# An antibody Fv against Prevotella Filament-A precursor

The target is Filament-A precursor from Prevotella, or possibly one domain of it. The site in question is mostly helical, with some adjoining loop.

Target sequence: MKTIIESLLELADISDNNNRIKLYKGMAQKLRDATKEVQFHLMECFYSNLCGLMAHSEMGRTEYKKVNQLLEHFHNILVK

Starting Fv: VH: QVQLQESGPGLVAPSQSLSITCTVSGFSLTSYGVNWVRQPPGKGLEWLGMIKGSGATLYNSALKSRLSISKDNSKSQVFLKMNSLHTDDTARYYCARGNGVSMDYWGQGTTLTVSS VL: DIVLTQSPASLSASVGETVTITCRASGNLYDNVAWYQQKQGKSPQLLVYYAEYLADGVPSRFSGSGSGTQYSLKINSLQPEDFGSYYCQHVNSFSITFGGGTKLEIK

Backbone model:
């Protein structure tokens, strides 16, 4: 969980898009504030949100790679 | 300032093809995707498809066989082509800049009437 | 394909009232929801993205909420300039879908 929050904050630092920056920061804050049960539900939503971004959005190569790594991490947790 | 402006033929006969141009300013077509959306008179919005900065395209599956979206990055233009027109294609056609999964800037639209 | 059903299809309300427009889905939307306002004769304008984030320049009297299969747009203290049509939108990896729209008339 700490690693995911750190990755989201790093994405907010490297993104050049204000809406994506707000989204990454919002995801990190929601995960920090959530109980264990709520965190799993939030991660399902965030996984789907990031898949949609990769399909419909333009992002730089560094951001794209980090989002892809984060999606892999989410998948491993959600499948558990 | 981000702006998008559509231009098209206005009136087209059935069975013919449509070509609409979206001219953009204030952003690069390599940095943002562009969506096409239509609205029949008095009805709701229908997404037609998009072209990404990379040139990759996505289409509404119901219309895919008749649609083609392309662009010229150097001219800041995106093109919508639709074949085999029929009267149900009468609508206002918009182009809109993608930002994430939503469309943050829209052109004012151009009306297409398909009639004999 | 996900089907989006908006309710009500139309409503009338007075200036100063609070109204809520609902978007229901045939499947989980995972907060991949946007809301658009379209004034008569004008292009749509983005109000809300990812269910709850206001687009730049949108007044704070607008708010989005919801989860799972049901999402809402709320307009507090309705103003004369708020009349028009409102559309929800969902996105997945392959497509974008709009709701059927809600027409808001101001008395």

All structures and outcomes here come from a model, and though plausible, none has been verified by experiment. Numbering runs sequentially along each chain, without a standard antibody scheme. Binder residues carry VH or VL, and the rest belong to the target.

## CDR-L1, CDR-L3 and CDR-H2

Round 1 tries VL Y30→F/S93→A/I96→V, and the predicted affinity is compromised relative to the start. The swaps remove hydroxyls from CDR-L1 and CDR-L3 and shorten a CDR-L3 hydrophobe. Neither design docks convincingly, so there are no contacts to explain the drop.

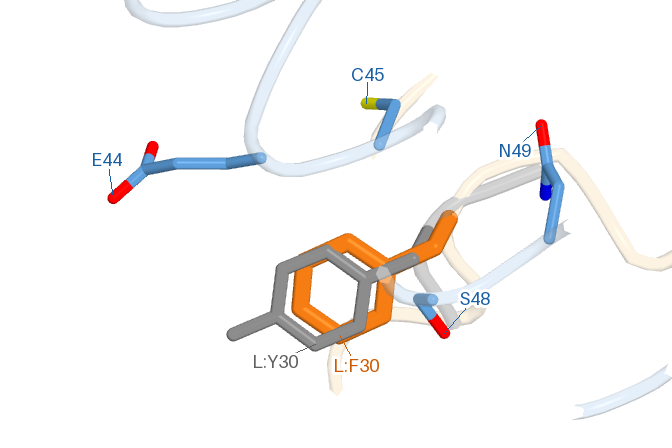
VL Y30→F near target E44, C45, S48 and N49, with the old side chain gray, the new one orange and the target blue. Each close-up shows one of several predicted models, with close polar atoms joined by dashes; the text counts only contacts that most of the models share.

Round 2 brings VH K52→R with VL Y30→D/S93→R. Binding-wise, the modelled variant is impaired. It exchanges one base for another in CDR-H2 and adds charges to the two VL loops, but again finds no reliable pose. The start remains the running best.

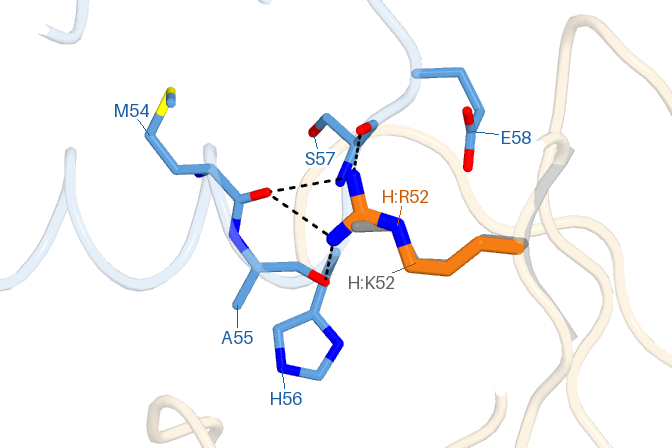
VH K52→R beside target residues M54 to E58.

## CDR-H3 and its neighbours

In the model, round 3's VH G100→D with VL A55→E appears to leave the binder better at binding the target. A defined pose emerges. VH D100, in CDR-H3, forms a salt bridge with R20 and rests against L53 and S57, while VL E55, in CDR-L2, hydrogen-bonds to N19. An acid meeting an arginine could well fix the orientation, though either swap may contribute. Both are carried forward.

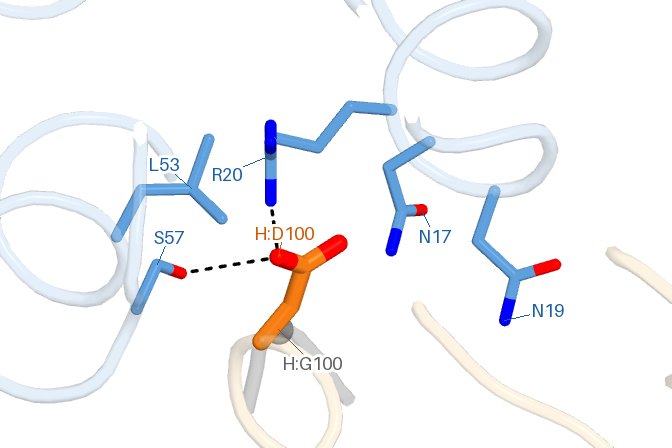
VH G100→D among target N17, N19, R20, L53 and S57.

In round 4, VH D100→Q with VL Y50→K produces much looser predicted binding than the running best. The pose is lost. Glutamine cannot form the salt bridge with R20, and lysine is a poor substitute for a CDR-L2 ring that lay against L23, N49 and L53. Either loss could be responsible.

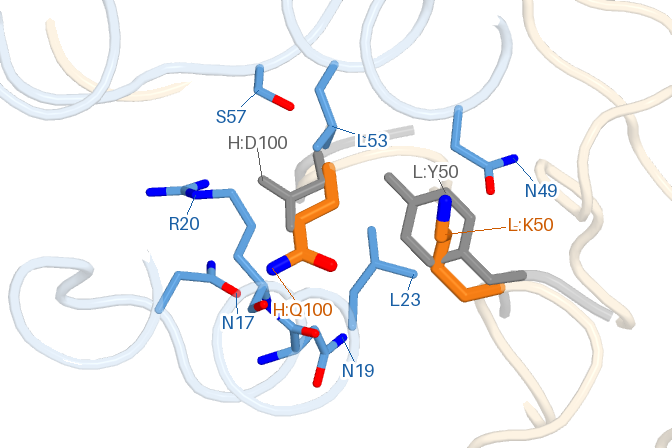
VH D100→Q and VL Y50→K, overlaid on the earlier pose, with target N19, R20, L23, N49 and L53.

Round 5's change, VH G33→A/V101→T with VL S93→A, does not appreciably alter the computed affinity. VH 33, in CDR-H1, only grazes E58 either way, and VL 93 stays at the fringe near A55 and H56. Threonine loosens the packing of VH V101 on G52 and L53, and the hydrogen bonds from VL N32 to N49 and VL E55 to N19 disappear. These contacts seem dispensable, but the swaps are not kept.

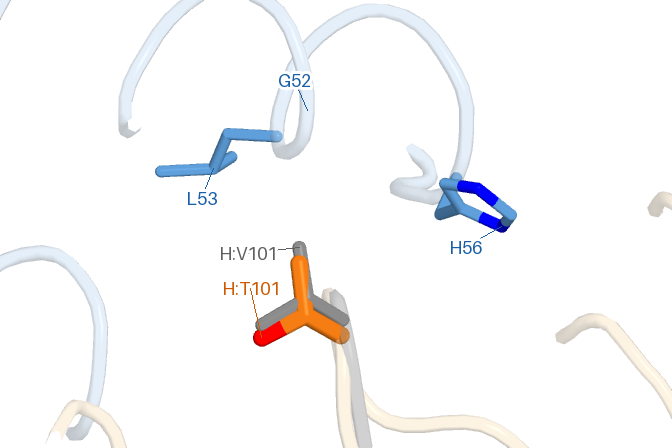
VH V101→T next to target G52, L53 and H56.

## CDR-L2 and the surrounding loops

For round 6, VL E52→Y/Y53→S, the predicted affinity is reduced. The variant no longer docks with confidence. VL E52 had paired with K30, and VL Y53 had brushed the helix from K22 to K30. Removing both the charge and that ring probably leaves CDR-L2 with less to hold. The round 3 design stands.

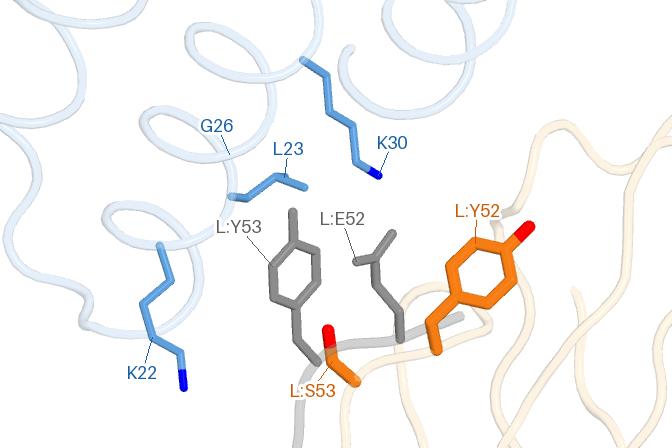
VL E52→Y/Y53→S facing target K22, L23, G26 and K30.

Round 7 tests VH G33→H/N99→E, and in modelled binding this variant is severely impaired. No dependable pose remains. VH N99 had hydrogen-bonded to N17, and glutamate is longer, charged and unable to donate such a bond. Histidine also puts a ring near E58, where alanine seemed tolerated, so crowding is another possibility.

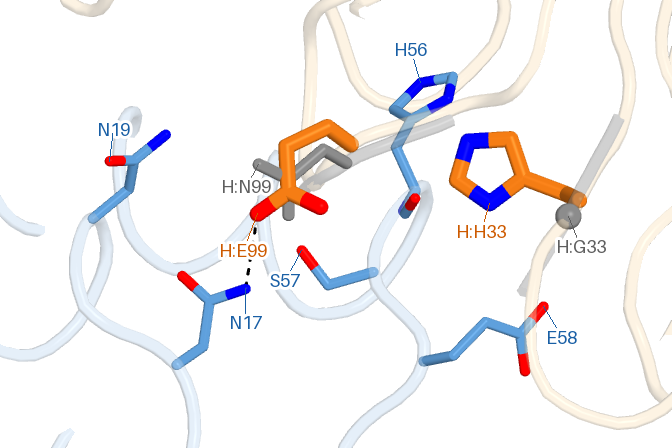
VH G33→H/N99→E with target N17, N19, H56, S57 and E58.

With round 8's VL Y50→W/I96→T, the model suggests a binder that is worse at binding the target. The docking again becomes uncertain. Tryptophan may be too broad for the tyrosine's place on L23, N49 and L53, while threonine offers less nonpolar surface where VL I96 met H56. Neither swap is kept.

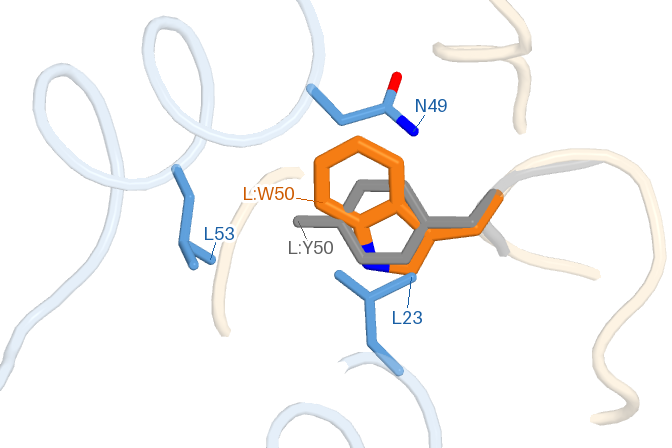
VL Y50→W against target L23, N49 and L53.

## The VH loops opposite H56 and E58

Round 9's VH G53→S/G98→K/V101→S, set against the running best, gives tighter predicted binding. VH G98 had no stable contact. The lysine lies against H56, hydrogen-bonds to its backbone and forms a salt bridge with E58. In CDR-H2, VH S53 keeps the glycine's backbone bond to E58 and adds a side-chain bond.

VH S101 gives up the packing on G52 and L53 and just reaches H56. VL N32 and VL Y50 lose contacts with N49, and VL E55 loses its bond to N19. The polar gains around E58 presumably outweigh these losses, although no swap is isolated. All three are carried forward.

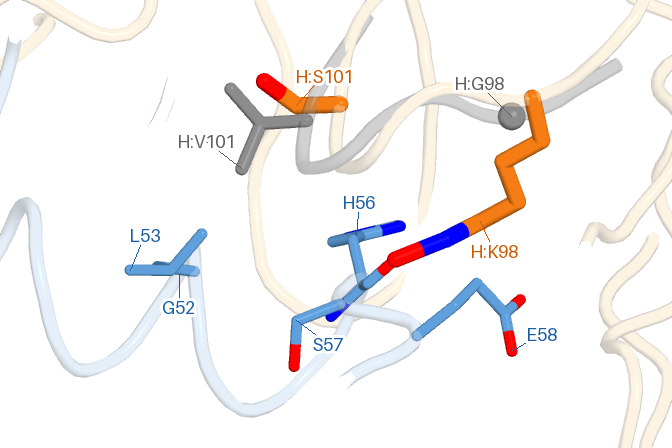
VH G98→K/V101→S with target G52, L53, H56, S57 and E58.

In round 10, VH K98→T/D100→Q sharply decreases the binder's computed affinity. The pose dissolves once the charges facing E58 and R20 are neutralized, and threonine is probably too short to reach H56 as the lysine did. VH D100→Q has now featured in two large losses, which implicates the aspartate without proving the case.

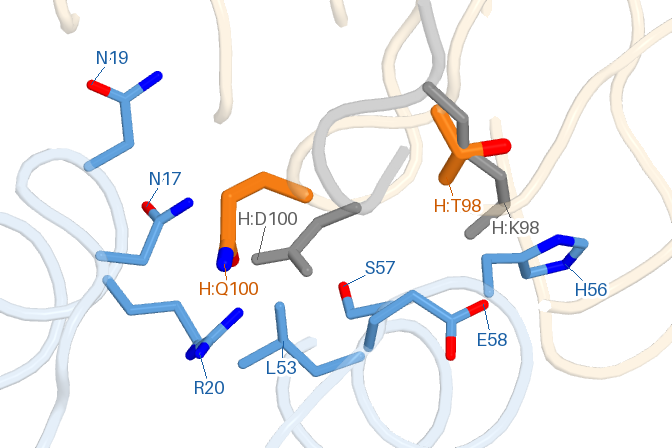
VH K98→T/D100→Q with target R20, L53, H56, S57 and E58.

## CDR-L1 and the helix around N49

For round 11, VL Y30→N, the predicted affinity is improved. The tyrosine had covered C45 and S48 and made a backbone hydrogen bond to N49, whereas asparagine touches only S48. The gain appears next door: VL D31 leaves C45 and settles against N49, bonding through both backbone and side chain, while VL N32 loses its packing there.

The smaller residue may let the loop reseat. Aspartate is similar in size and brought no gain in round 2, but it came with other swaps in an undocked design. VL N30 joins the running best.

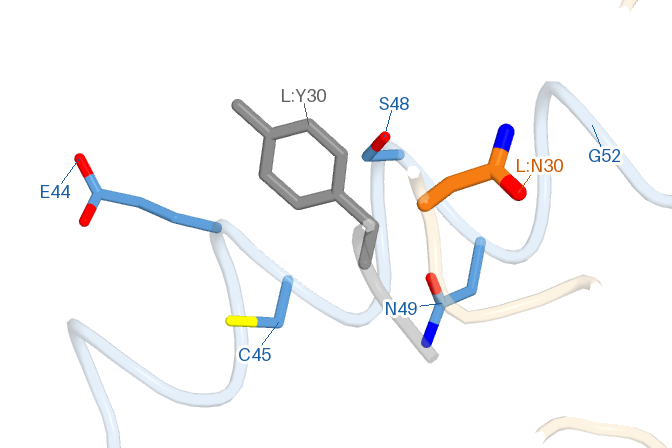
VL Y30→N near target E44, C45, S48, N49 and G52.

Round 12 tries VL N30→Y/D31→F, and binding-wise the variant is predicted to be weaker. The tyrosine recovers its old contacts with C45, S48 and N49. Phenylalanine lies on C45, however, and the aspartate's bonds to N49 are gone, which is apparently a poor trade.

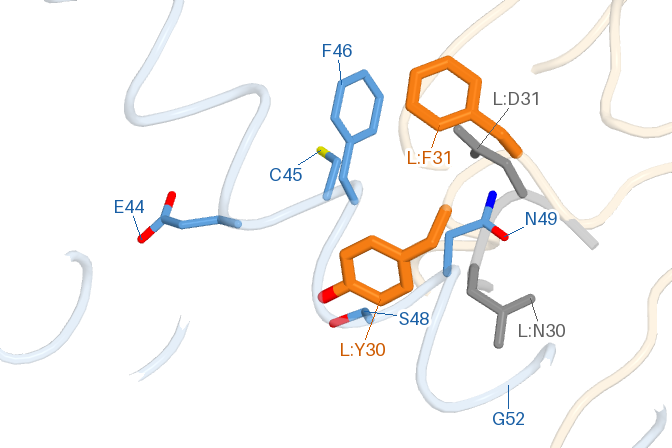
VL N30→Y/D31→F with target C45, F46, S48 and N49.

In round 13, VL D31→F alone appears to make the modelled binder worse at engaging the target. The ring meets C45 and F46 but has no polar group for N49. VL N30 picks up a backbone bond to N49, while VL Y50 slips off L53 and VL Y53 off L23. This isolates the cost at VL 31, where polar pairing seems worth more than nonpolar contact.

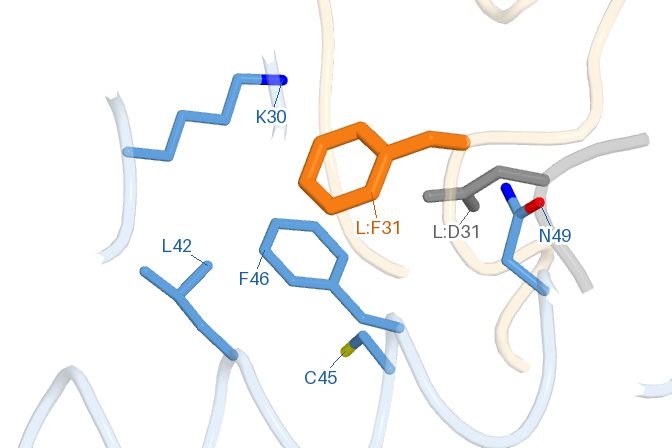
VL D31→F with target L42, C45, F46 and N49.

Round 14's VL D31→F/E52→D yields looser computed binding than the running best. Phenylalanine now touches C45 and N49, still without hydrogen bonds. The shorter acid at VL 52 keeps the salt bridge with K30, and VH G33 gains a backbone bond to E58. The phenylalanine is the likelier cause, given its effect alone.

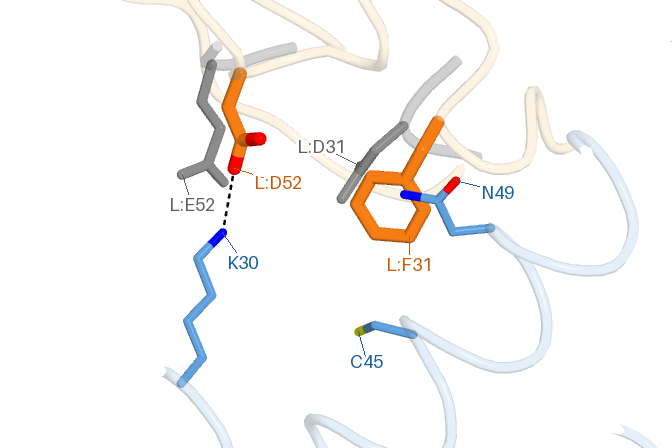
VL D31→F/E52→D with target K30, C45 and N49.

In round 15, VH M50→H with VL D31→L/Y50→A lowers the binder's predicted affinity. VH 50 only skims H56 either way. Leucine, like phenylalanine, turns to C45 and forfeits the bonds to N49, while alanine loses the tyrosine's packing on N19, L23 and L53. New contacts from VH K52 to E58, VH S101 to H56 and VL Y49 to the N19 backbone evidently fall short of compensating.

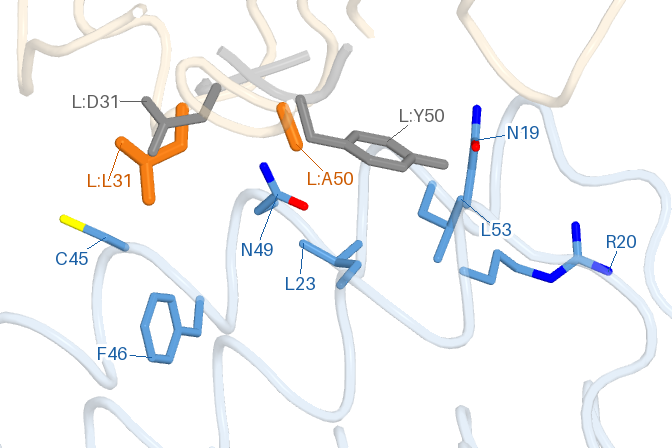
VL D31→L/Y50→A with target N19, L23, C45, N49 and L53.

## The whole interface

The best design is that of round 11, carrying VH G53→S/G98→K/G100→D/V101→S and VL Y30→N/A55→E. It is predicted to bind far better than the start, with moderate confidence in the interface.

Final Fv: VH: QVQLQESGPGLVAPSQSLSITCTVSGFSLTSYGVNWVRQPPGKGLEWLGMIKSSGATLYNSALKSRLSISKDNSKSQVFLKMNSLHTDDTARYYCARKNDSSMDYWGQGTTLTVSS VL: DIVLTQSPASLSASVGETVTITCRASGNLNDNVAWYQQKQGKSPQLLVYYAEYLEDGVPSRFSGSGSGTQYSLKINSLQPEDFGSYYCQHVNSFSITFGGGTKLEIK

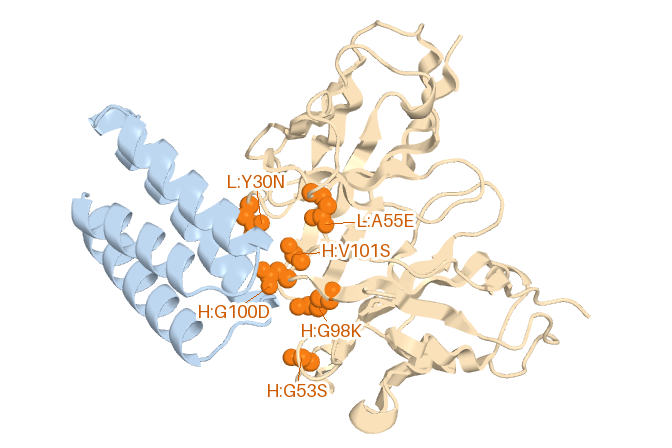
The final complex, with the target pale blue, the binder pale orange and the side chains that differ from the start as orange spheres.

The predictions favor matched charges in CDR-H3: an acid at VH 100 for R20 and a long base at VH 98 for E58 and the H56 backbone. Small polar residues support them, VH S53 at E58 and VH N99 at N17. In CDR-L1 they favor asparagine at VL 30 and aspartate at VL 31, hydrogen-bonded to N49.

Tyrosines at VL 49, 50 and 53 cover N19, K22, L23 and L53, and acids at VL 52 and 56 meet K30 and K22. VL V91 and N92 flank H56, though these, like VL Y49 and D56, were never varied.

The clearest thing to avoid is a hydrophobe at VL 31. On the evidence of combined swaps, the predictions also argue against neutralizing VH 98, VH 100 or VL 52, replacing VL Y50, or pairing a bulky VH 33 with an acid at VH 99.